# Recognizing a mixed polar and nonpolar surface on BtuD

A protein surface that mixes nonpolar side chains with charged ones poses two problems at once. A binder has to cover the nonpolar groups closely enough to displace water, while leaving each nearby charge either solvated or paired with a partner. The target here, the cobalamin import ATP-binding protein BtuD from Methanomicrobia, presented such a site, built from helices and adjoining loops and dotted with acidic residues.

Target sequence: MVNLEINDVSFSYPGADILHNITFSIGPGEMTGLIGPNGSGKSTLIKCIDTILKPKGSILLSGKDILTMPRVDLAKSIGLVPQHGTSAMDSTVFETVLMGRRPHAAWRISEEDINKVAHALERLGIGDMAMRDFSSLSGGQKQMVLLARAICQEPEVLLLDEPTSALDIRHQLEVLEIVNHLVKERNMSAIIALHDLNLGARYTDSMVMLRQGVIFSAGSPVDLYTPEMIEEVYGVKAEIISVLGKPHVVPIRPVEYGHFRPDDFKAEVSMEIPA

Starting minibinder sequence: MSRRARQLLRFLAIMRLAYRHSPARPEFRELEAEMIRVLDAGGPGADERLLELAFEMFKLLIRATR

Backbone model:
Amino acid sequence: MVNLEINDVSFSYPGADILHNITFSIGPGEMTGLIGPNGSGKSTLIKCIDTILKPKGSILLSGKDILTMPRVDLAKSIGLVPQHGTSAMDSTVFETVLMGRRPHAAWRISEEDINKVAHALERLGIGDMAMRDFSSLSGGQKQMVLLARAICQEPEVLLLDEPTSALDIRHQLEVLEIVNHLVKERNMSAIIALHDLNLGARYTDSMVMLRQGVIFSAGSPVDLYTPEMIEEVYGVKAEIISVLGKPHVVPIRPVEYGHFRPDDFKAEVSMEIPA
Amino acid sequence: MSRRARQLLRFLAIMRLAYRHSPARPEFRELEAEMIRVLDAGGPGADERLLELAFEMFKLLIRATR
Repeated sequence: MVNLEINDVSFSYPGADILHNITFSIGPGEMTGLIGPNGSGKSTLIKCIDTILKPKGSILLSGKDILTMPRVDLAKSIGLVPQHGTSAMDSTVFETVLMGRRPHAAWRISEEDINKVAHALERLGIGDMAMRDFSSLSGGQKQMVLLARAICQEPEVLLLDEPTSALDIRHQLEVLEIVNHLVKERNMSAIIALHDLNLGARYTDSMVMLRQGVIFSAGSPVDLYTPEMIEEVYGVKAEIISVLGKPHVVPIRPVEYGHFRPDDFKAEVSMEIPA
Repeated sequence: MSRRARQLLRFLAIMRLAYRHSPARPEFRELEAEMIRVLDAGGPGADERLLELAFEMFKLLIRATR
């Protein structure tokens, strides 16, 4: 059963085409990695799915177009873990996580809402900081709190926009393990935007590789990762080794300038737009 | 009213809802009274003690709802 369908999604700012005919789908219990170099459109695609940006094409959640869903239903169904989160200046960790219950709290907070916040804090091992100011936390602590907020929201689809970028390696693995378990346990669909190819290979079921707003390729990490693709998309000579049954990219050196051919890539995309 | 006092009052108002029908309500009321005493007394270590008491309330809540 397909939970999320992205069909011919395109998006432009005035004067800048960002996404071009993006098509893929994600099933329940499936974690899909969104990879590609900076500027490839990963965050823009996440914003389109979260309905912050309005694309051409369609995005269907369990067969319903997300642009036609009532806002309250959409807010219950799609959760976002942003790269950088903010909260009110004097909000505690507890209050920040409780915001995840807002779509479910029609007029007032219930006992059930508070219990879910408590369990989310416990699951992430951050209950001891519940009364700390959110603004006083380290980047890693803030990210754990934002993940707890998304967990207690109980969405059908979880969007994670570079959730490990500010974290040391221990916290990166911890976040990814928690998210992976949650996706399987709750039978959610998740999209995770990552810069690190090796974390993507380890923690996702499938991957979509973006380059300059186009799906360059998609599939399992084993099928997707070749030295030729790494060179073409990232401009890096690399070896691919096997670690724990997964591909592992070993970057060797940048390709010499002039061998990376962005014009061939852009020309292919431009031919899809009629004059 | 101080910033910490506002935070504590909001927190306790919300936690009273969580414990409204809980068999652990008497234990919660003891923790609540202690948090108020710590807030009123103030001084070094008060913030750390309030964090500990809030954590005890969450642990109690989870145990009571198992």

All structures and binding outcomes described here came from computation, and none was measured. At each step a variant of the 66-residue binder was compared with the template, meaning the best design up to that point. Residues numbered 90 or higher belong to the target, and all others named belong to the binder.

## The central patch and its borders

The starting design engaged the target with helices 1 and 3. Binder residues Phe11, Ile14 and Phe58 gathered around the target's Phe94, while Arg3, Arg6 and Arg10 formed salt bridges with its Asp133, Asp90 and Glu95, respectively.

In step 1, F11Y+H21I+T65Q seemed to hurt predicted binding, and the template was retained. Phe11 had rested against the target's Phe94 and Met131, His21 had hydrogen-bonded to Glu111, and Thr65 had only grazed Asn115 and His119. The variant could not be placed reliably on the target. A hydroxyl in nonpolar surroundings or the loss of the histidine's hydrogen bond could have been responsible, but the changes were not separated.

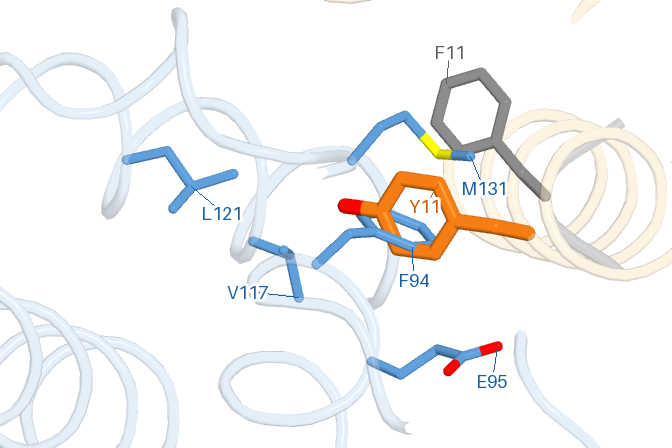
F11Y, with the variant laid onto the template's pose, showing the old side chain in gray, the new one in orange, and target residues including Phe94, Glu95 and Met131 in blue. In every panel, a dashed line is a polar contact in that particular model; only those that persist from model to model count as bonds in the text.

Step 2, I14H+F55N, can be thought of as a predicted upgrade to binding, and it became the template. His14 kept the isoleucine's contacts with the target's Phe94 and Ile114 and also reached Leu98. Asn55 lay against Gly127 and Asp128, as the phenylalanine had, and added a hydrogen bond to the Asp128 backbone. Elsewhere, the binder's Leu17 gained contact with Ser110 and Glu111, while Ala54 left Met131. Broader packing and the new hydrogen bond were both plausible sources of the gain.

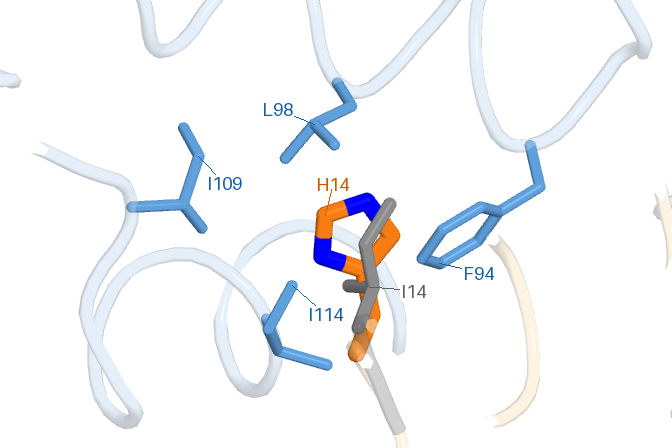
I14H beside target residues Phe94, Leu98, Ile109 and Ile114.

## The face of helix 1

In silico, the affinity of the A18Y variant in step 3 declined sharply relative to the template. The methyl group of Ala18 had sat directly on the target's Ile114, and with tyrosine there no dependable binding geometry emerged. The two helices probably approached too closely at this point to admit an aromatic ring.

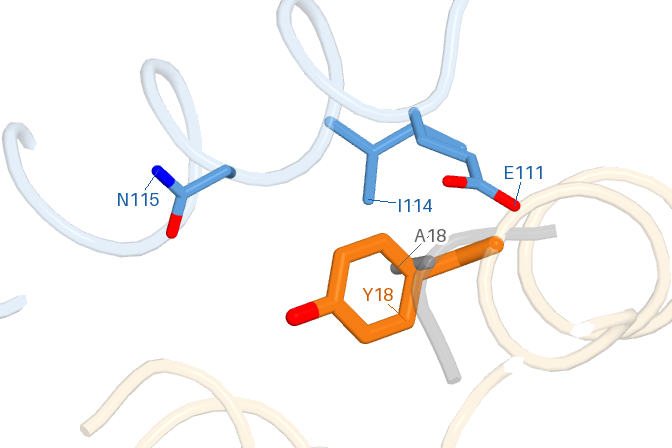
A18Y beside target residues Glu111, Ile114 and Asn115.

In step 4, R3N+F11W+L61Q pushed predicted binding far downward. The changes removed the arginine that paired with the target's Asp133, enlarged the ring lying on Phe94 and Met131, and put an amide in place of the leucine touching Asn115. Each was a conceivable liability, and without a trustworthy model of the complex none could be singled out.

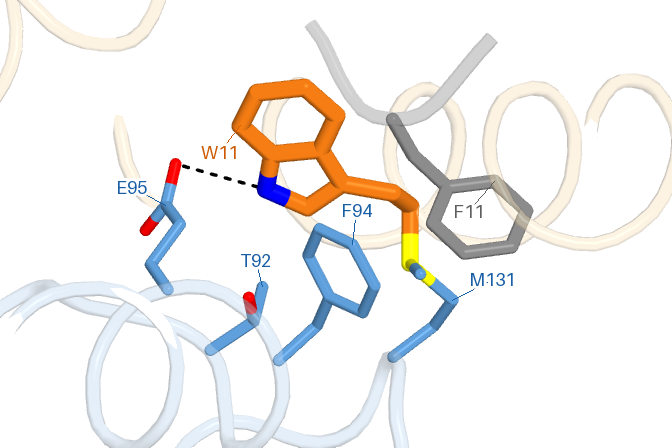
F11W beside target residues Thr92, Phe94, Glu95 and Met131.

Step 5 tested L8F, and the computed verdict was inconsequential, so the template stood. Leu8 had only brushed the target's Met131, whereas Phe8 settled against it, a common pairing of aromatic ring and thioether. The binder's Thr65 also gained a hydrogen bond to His119. However, Leu51 lost contact with Met129 and Arg132, and Asn55 with Gly127, so gains and losses may have cancelled.

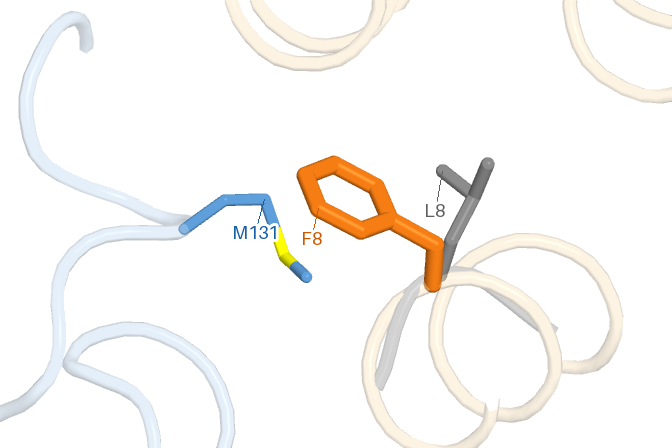
L8F beside target residue Met131.

## The face of helix 3

In step 6, L61M seemed to hurt predicted binding severely. Leu61 had leaned on the target's Asn115, and the methionine variant had no well-defined bound position. Methionine is also nonpolar, but longer, unbranched and more flexible, so shape may have mattered here. The modest original contact did not explain so large a loss.

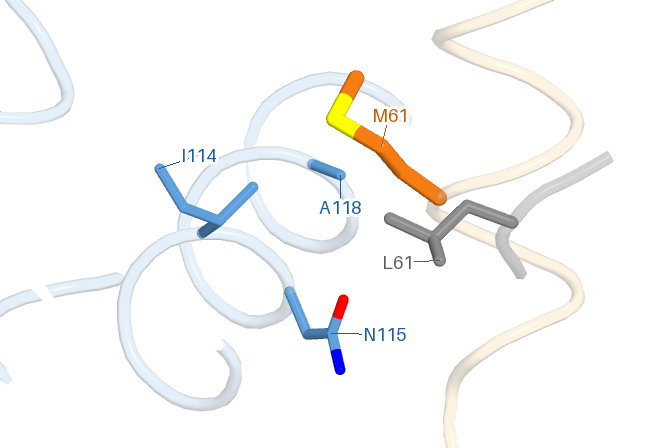
L61M beside target residues Ile114, Asn115 and Ala118.

Step 7, I62K, amounted to a downgrade in modelled binding. Ile62 had spanned the target's Ala118, His119 and Glu122. Lys62 formed a salt bridge with Glu122 but gave up Ala118 and His119, and the neighbouring Leu61 lost Asn115. An exposed ion pair competes with water and often yields little, and this one apparently did not repay the lost packing.

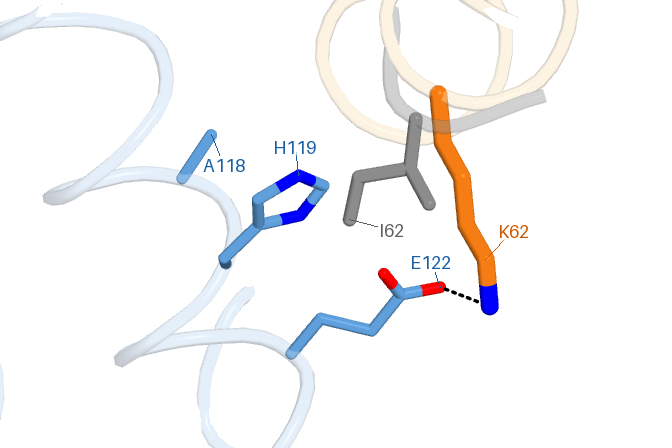
I62K beside target residues Ala118, His119 and Glu122.

In step 8, the computed affinity of the N55Y+I62V variant fell below that of the template. Tyr55 stayed against the target's Gly127 and Asp128 but lacked the backbone hydrogen bond, and the shorter Val62 no longer reached His119. The binder's Thr65 picked up Asn115 and a hydrogen bond to His119, and Ala54 regained Met131, while Leu51 lost Met129 and Leu61 lost Asn115. The cost of this rearrangement could not be assigned to either change.

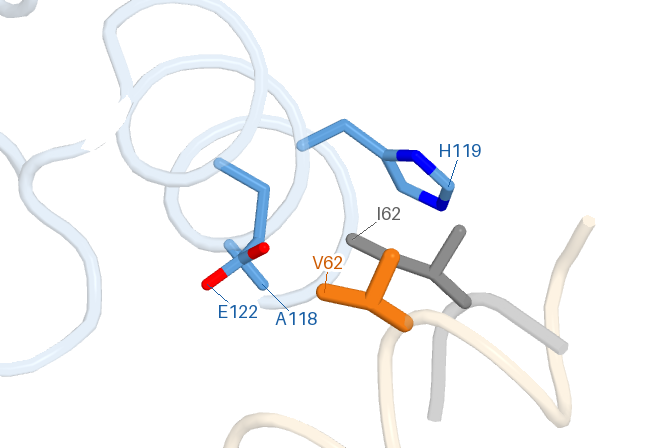
I62V beside target residues Ala118, His119 and Glu122.

In step 9, F58Y drove predicted binding steeply downward. Phe58 had occupied a nonpolar hollow formed by the target's Phe94, Ala118, Leu121 and Ala130, and the variant gave no credible complex. Since tyrosine adds only a hydroxyl, the likely explanation was that the hollow offered neither room nor a hydrogen-bonding partner for it.

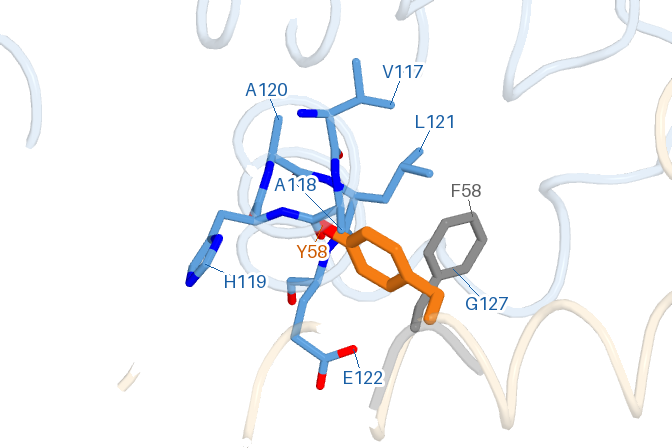
F58Y, with the variant laid onto the template's pose, among target residues including Ala118, Leu121, Glu122 and Gly127.

Step 10 tested R10H+L17K+F58Y, and the computed verdict was strongly detrimental. Arg10 had paired with the target's Glu95, a role poorly suited to the shorter, mostly neutral histidine, and Leu17 had lain against Ser110 and Glu111. The bound geometry was again uncertain. Because F58Y had caused a large loss by itself, this step said little about the other two changes.

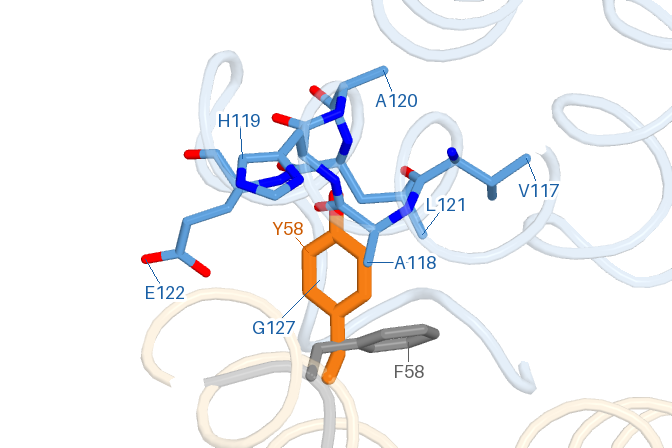
F58Y, with this variant superimposed on the template's pose, near target residues including Val117, Ala118 and Leu121.

## Helix 1 and the acidic rim

In step 11, R4K+F11I+L17V appeared to weaken predicted binding. Arg4 had touched the target's Met131 and hydrogen-bonded to its backbone, whereas Lys4 paired with Asp133. Ile11 kept Phe94 and Met131 and added Glu95, and Val17 kept Ser110 and Glu111 and added Ile114. Helix 3 gained contacts with Met131 but lost others with Gly127, Met129 and Arg132. The new contacts may have been worth less than the aromatic ring or backbone hydrogen bond that went missing.

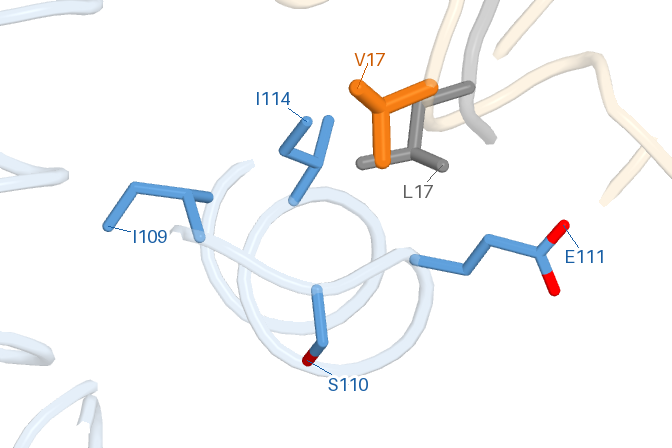
L17V beside target residues Ile109, Ser110, Glu111 and Ile114.

Step 12, R3H, is best read as a predicted downgrade to binding. His3 still touched the target's Asp90, but the arginine's salt bridge with Asp133 was gone. With no other contact altered, the result suggested that this acidic rim rewarded a long, positively charged side chain.

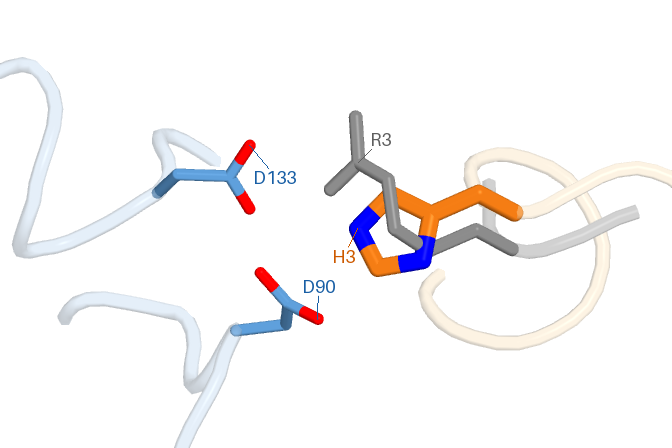
R3H beside target residues Asp90 and Asp133.

## Helix 3 across the hollow and the adjoining loop

In silico, the affinity of the N55F+I62V variant in step 13 dropped far below that of the template, which was still the design from step 2. Phenylalanine could not reproduce the asparagine side chain's hydrogen bonding at the target's Asp128, and valine offered less surface to Ala118, His119 and Glu122. No reliable structure was obtained, so it remained unclear why this pair fared worse than the similar one in step 8.

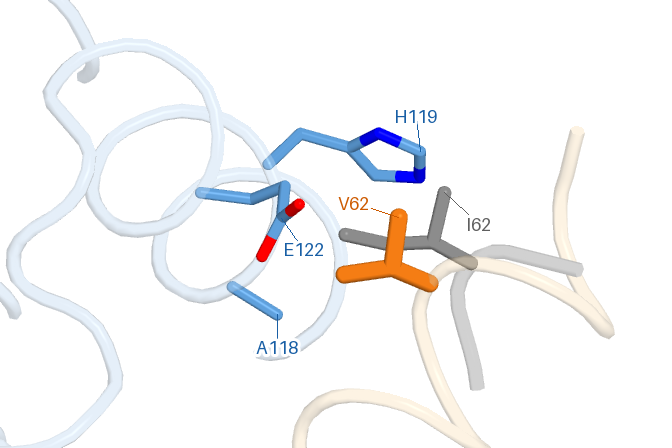
I62V facing target residues Ala118, His119 and Glu122.

In step 14, F58L pushed predicted binding strongly upward, and the variant became the template. Leu58 kept the target's Phe94 and Ala118 but no longer touched Leu121 or Ala130, so the contacts alone did not explain the gain. Taken with F58Y, the result suggested a tight nonpolar site in which phenylalanine was already somewhat too large. The smaller leucine may have let the helix seat with less strain.

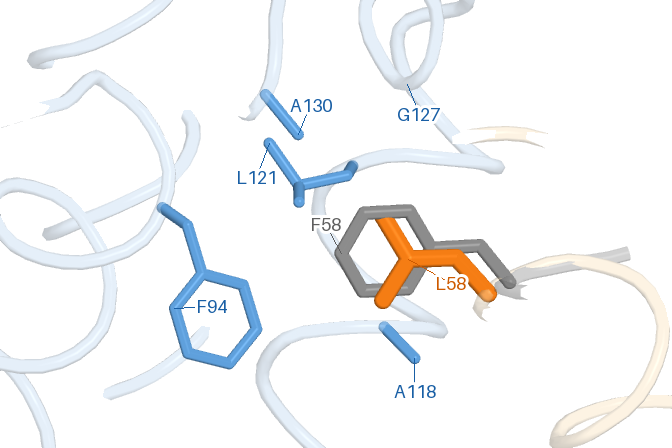
F58L among target residues Phe94, Ala118, Leu121, Gly127 and Ala130.

Step 15 tested N55F alone, and the computed verdict was detrimental. Both side chains lay against the target's Gly127 and Asp128. In this template Asn55 no longer showed its backbone hydrogen bond, so the contacts did not account for the difference. A small amide may simply have suited the polar loop better in this setting.

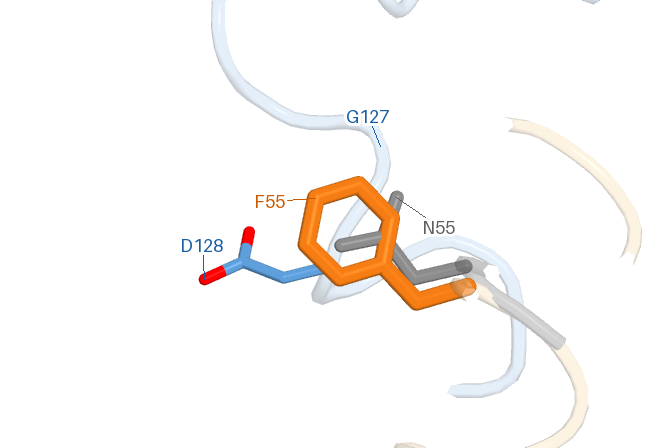
N55F beside target residues Gly127 and Asp128.

In step 16, L8F+L51Q+N55F seemed to help predicted binding, and all three changes entered the template. Phe8 rested on the target's Met131, as Leu8 by then did, and Phe55 kept the contacts with Gly127 and Asp128. Leu51 had pressed against Met131 and Arg132, whereas Gln51 only skimmed them and Asp128. L8F had been neutral in an earlier template and N55F unfavorable alone, which pointed to L51Q or to cooperation among the changes. A polar residue making lighter contact might have accommodated the two rings, but L51Q was never tested separately.

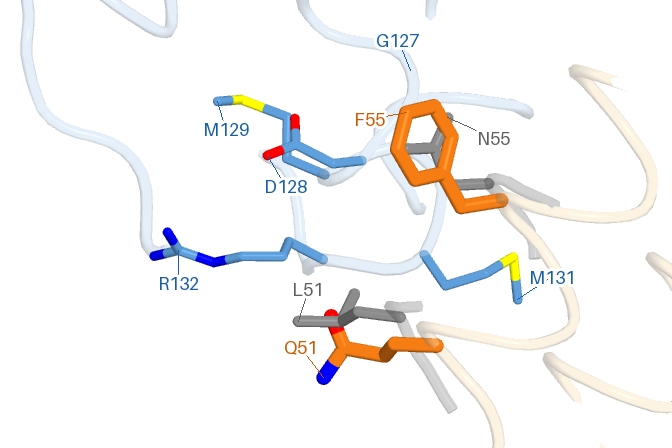
N55F and L51Q beside target residues Gly127, Asp128, Met129, Met131 and Arg132.

Step 17, I62V, can be regarded as an upgrade in modelled binding, and it was kept. Val62 preserved the isoleucine's contacts with the target's Ala118, His119 and Glu122, while the binder's Leu61 gained Ala118 and Thr65 gained Asn115. The same change had appeared in losing variants at steps 8 and 13, both of which carried Phe58 and a change at position 55. With Leu58 and the later changes in place, removing a methyl group may have let the end of helix 3 lie closer.

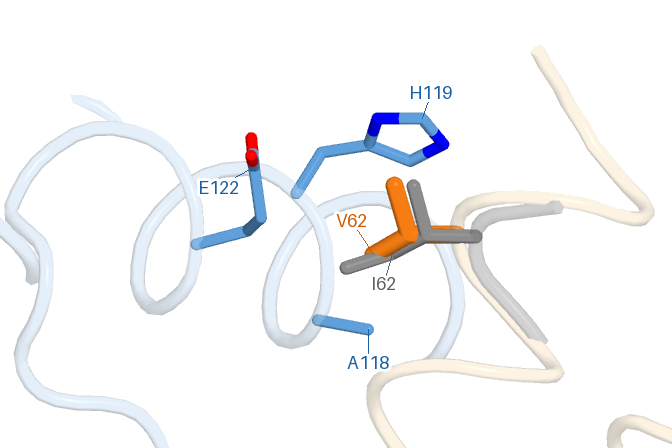
I62V against target residues Ala118, His119 and Glu122.

## The interface as a whole

The design from step 17 was the best overall, with predicted binding far better than that of the start and a confidently modelled interface. It differed from the start by L8F+I14H+L51Q+F58L+I62V, position 55 having returned to phenylalanine.

Final sequence: MSRRARQFLRFLAHMRLAYRHSPARPEFRELEAEMIRVLDAGGPGADERLQELAFEMLKLLVRATR

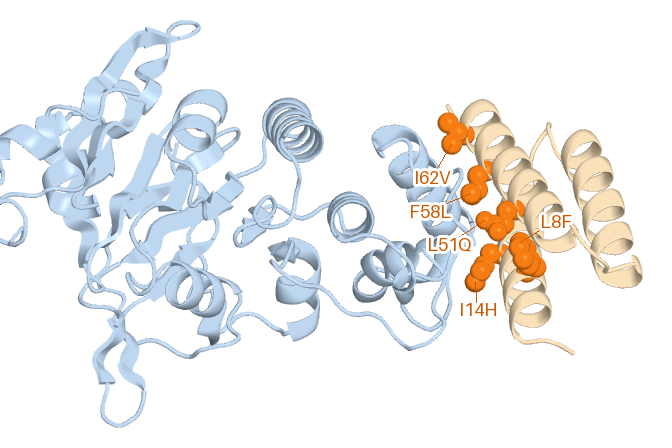
The whole final complex, with the target in pale blue, the binder in pale orange, and side chains that differ from the start as orange spheres.

The predictions favored a closely fitted core around the target's Phe94, Ile114, Ala118 and Met131. On helix 3 this meant compact, branched nonpolar residues: Leu58 above all, Leu61, and Val62 once its surroundings suited it. On helix 1 it meant a small residue at position 18. The best design also set Phe11, His14 and Met15 against Phe94 and Phe8 against Met131, although no step isolated a benefit from any of these.

At the rim, the predictions favored a long cation at binder position 3, where arginine paired with the target's Asp90 and Asp133. The salt bridge from Arg10 to Glu95 and the hydrogen bonds from Arg4, Gln7 and His21 were retained alongside it, and Thr65 bonded to His119. Position 55 depended on context, with asparagine preferred in a direct comparison and phenylalanine accepted together with Phe8 and Gln51.

The changes to avoid, by the same predictions, were tyrosine at binder position 18 or 58, methionine at 61, histidine at 3, and a lysine at 62 that traded packing for a salt bridge.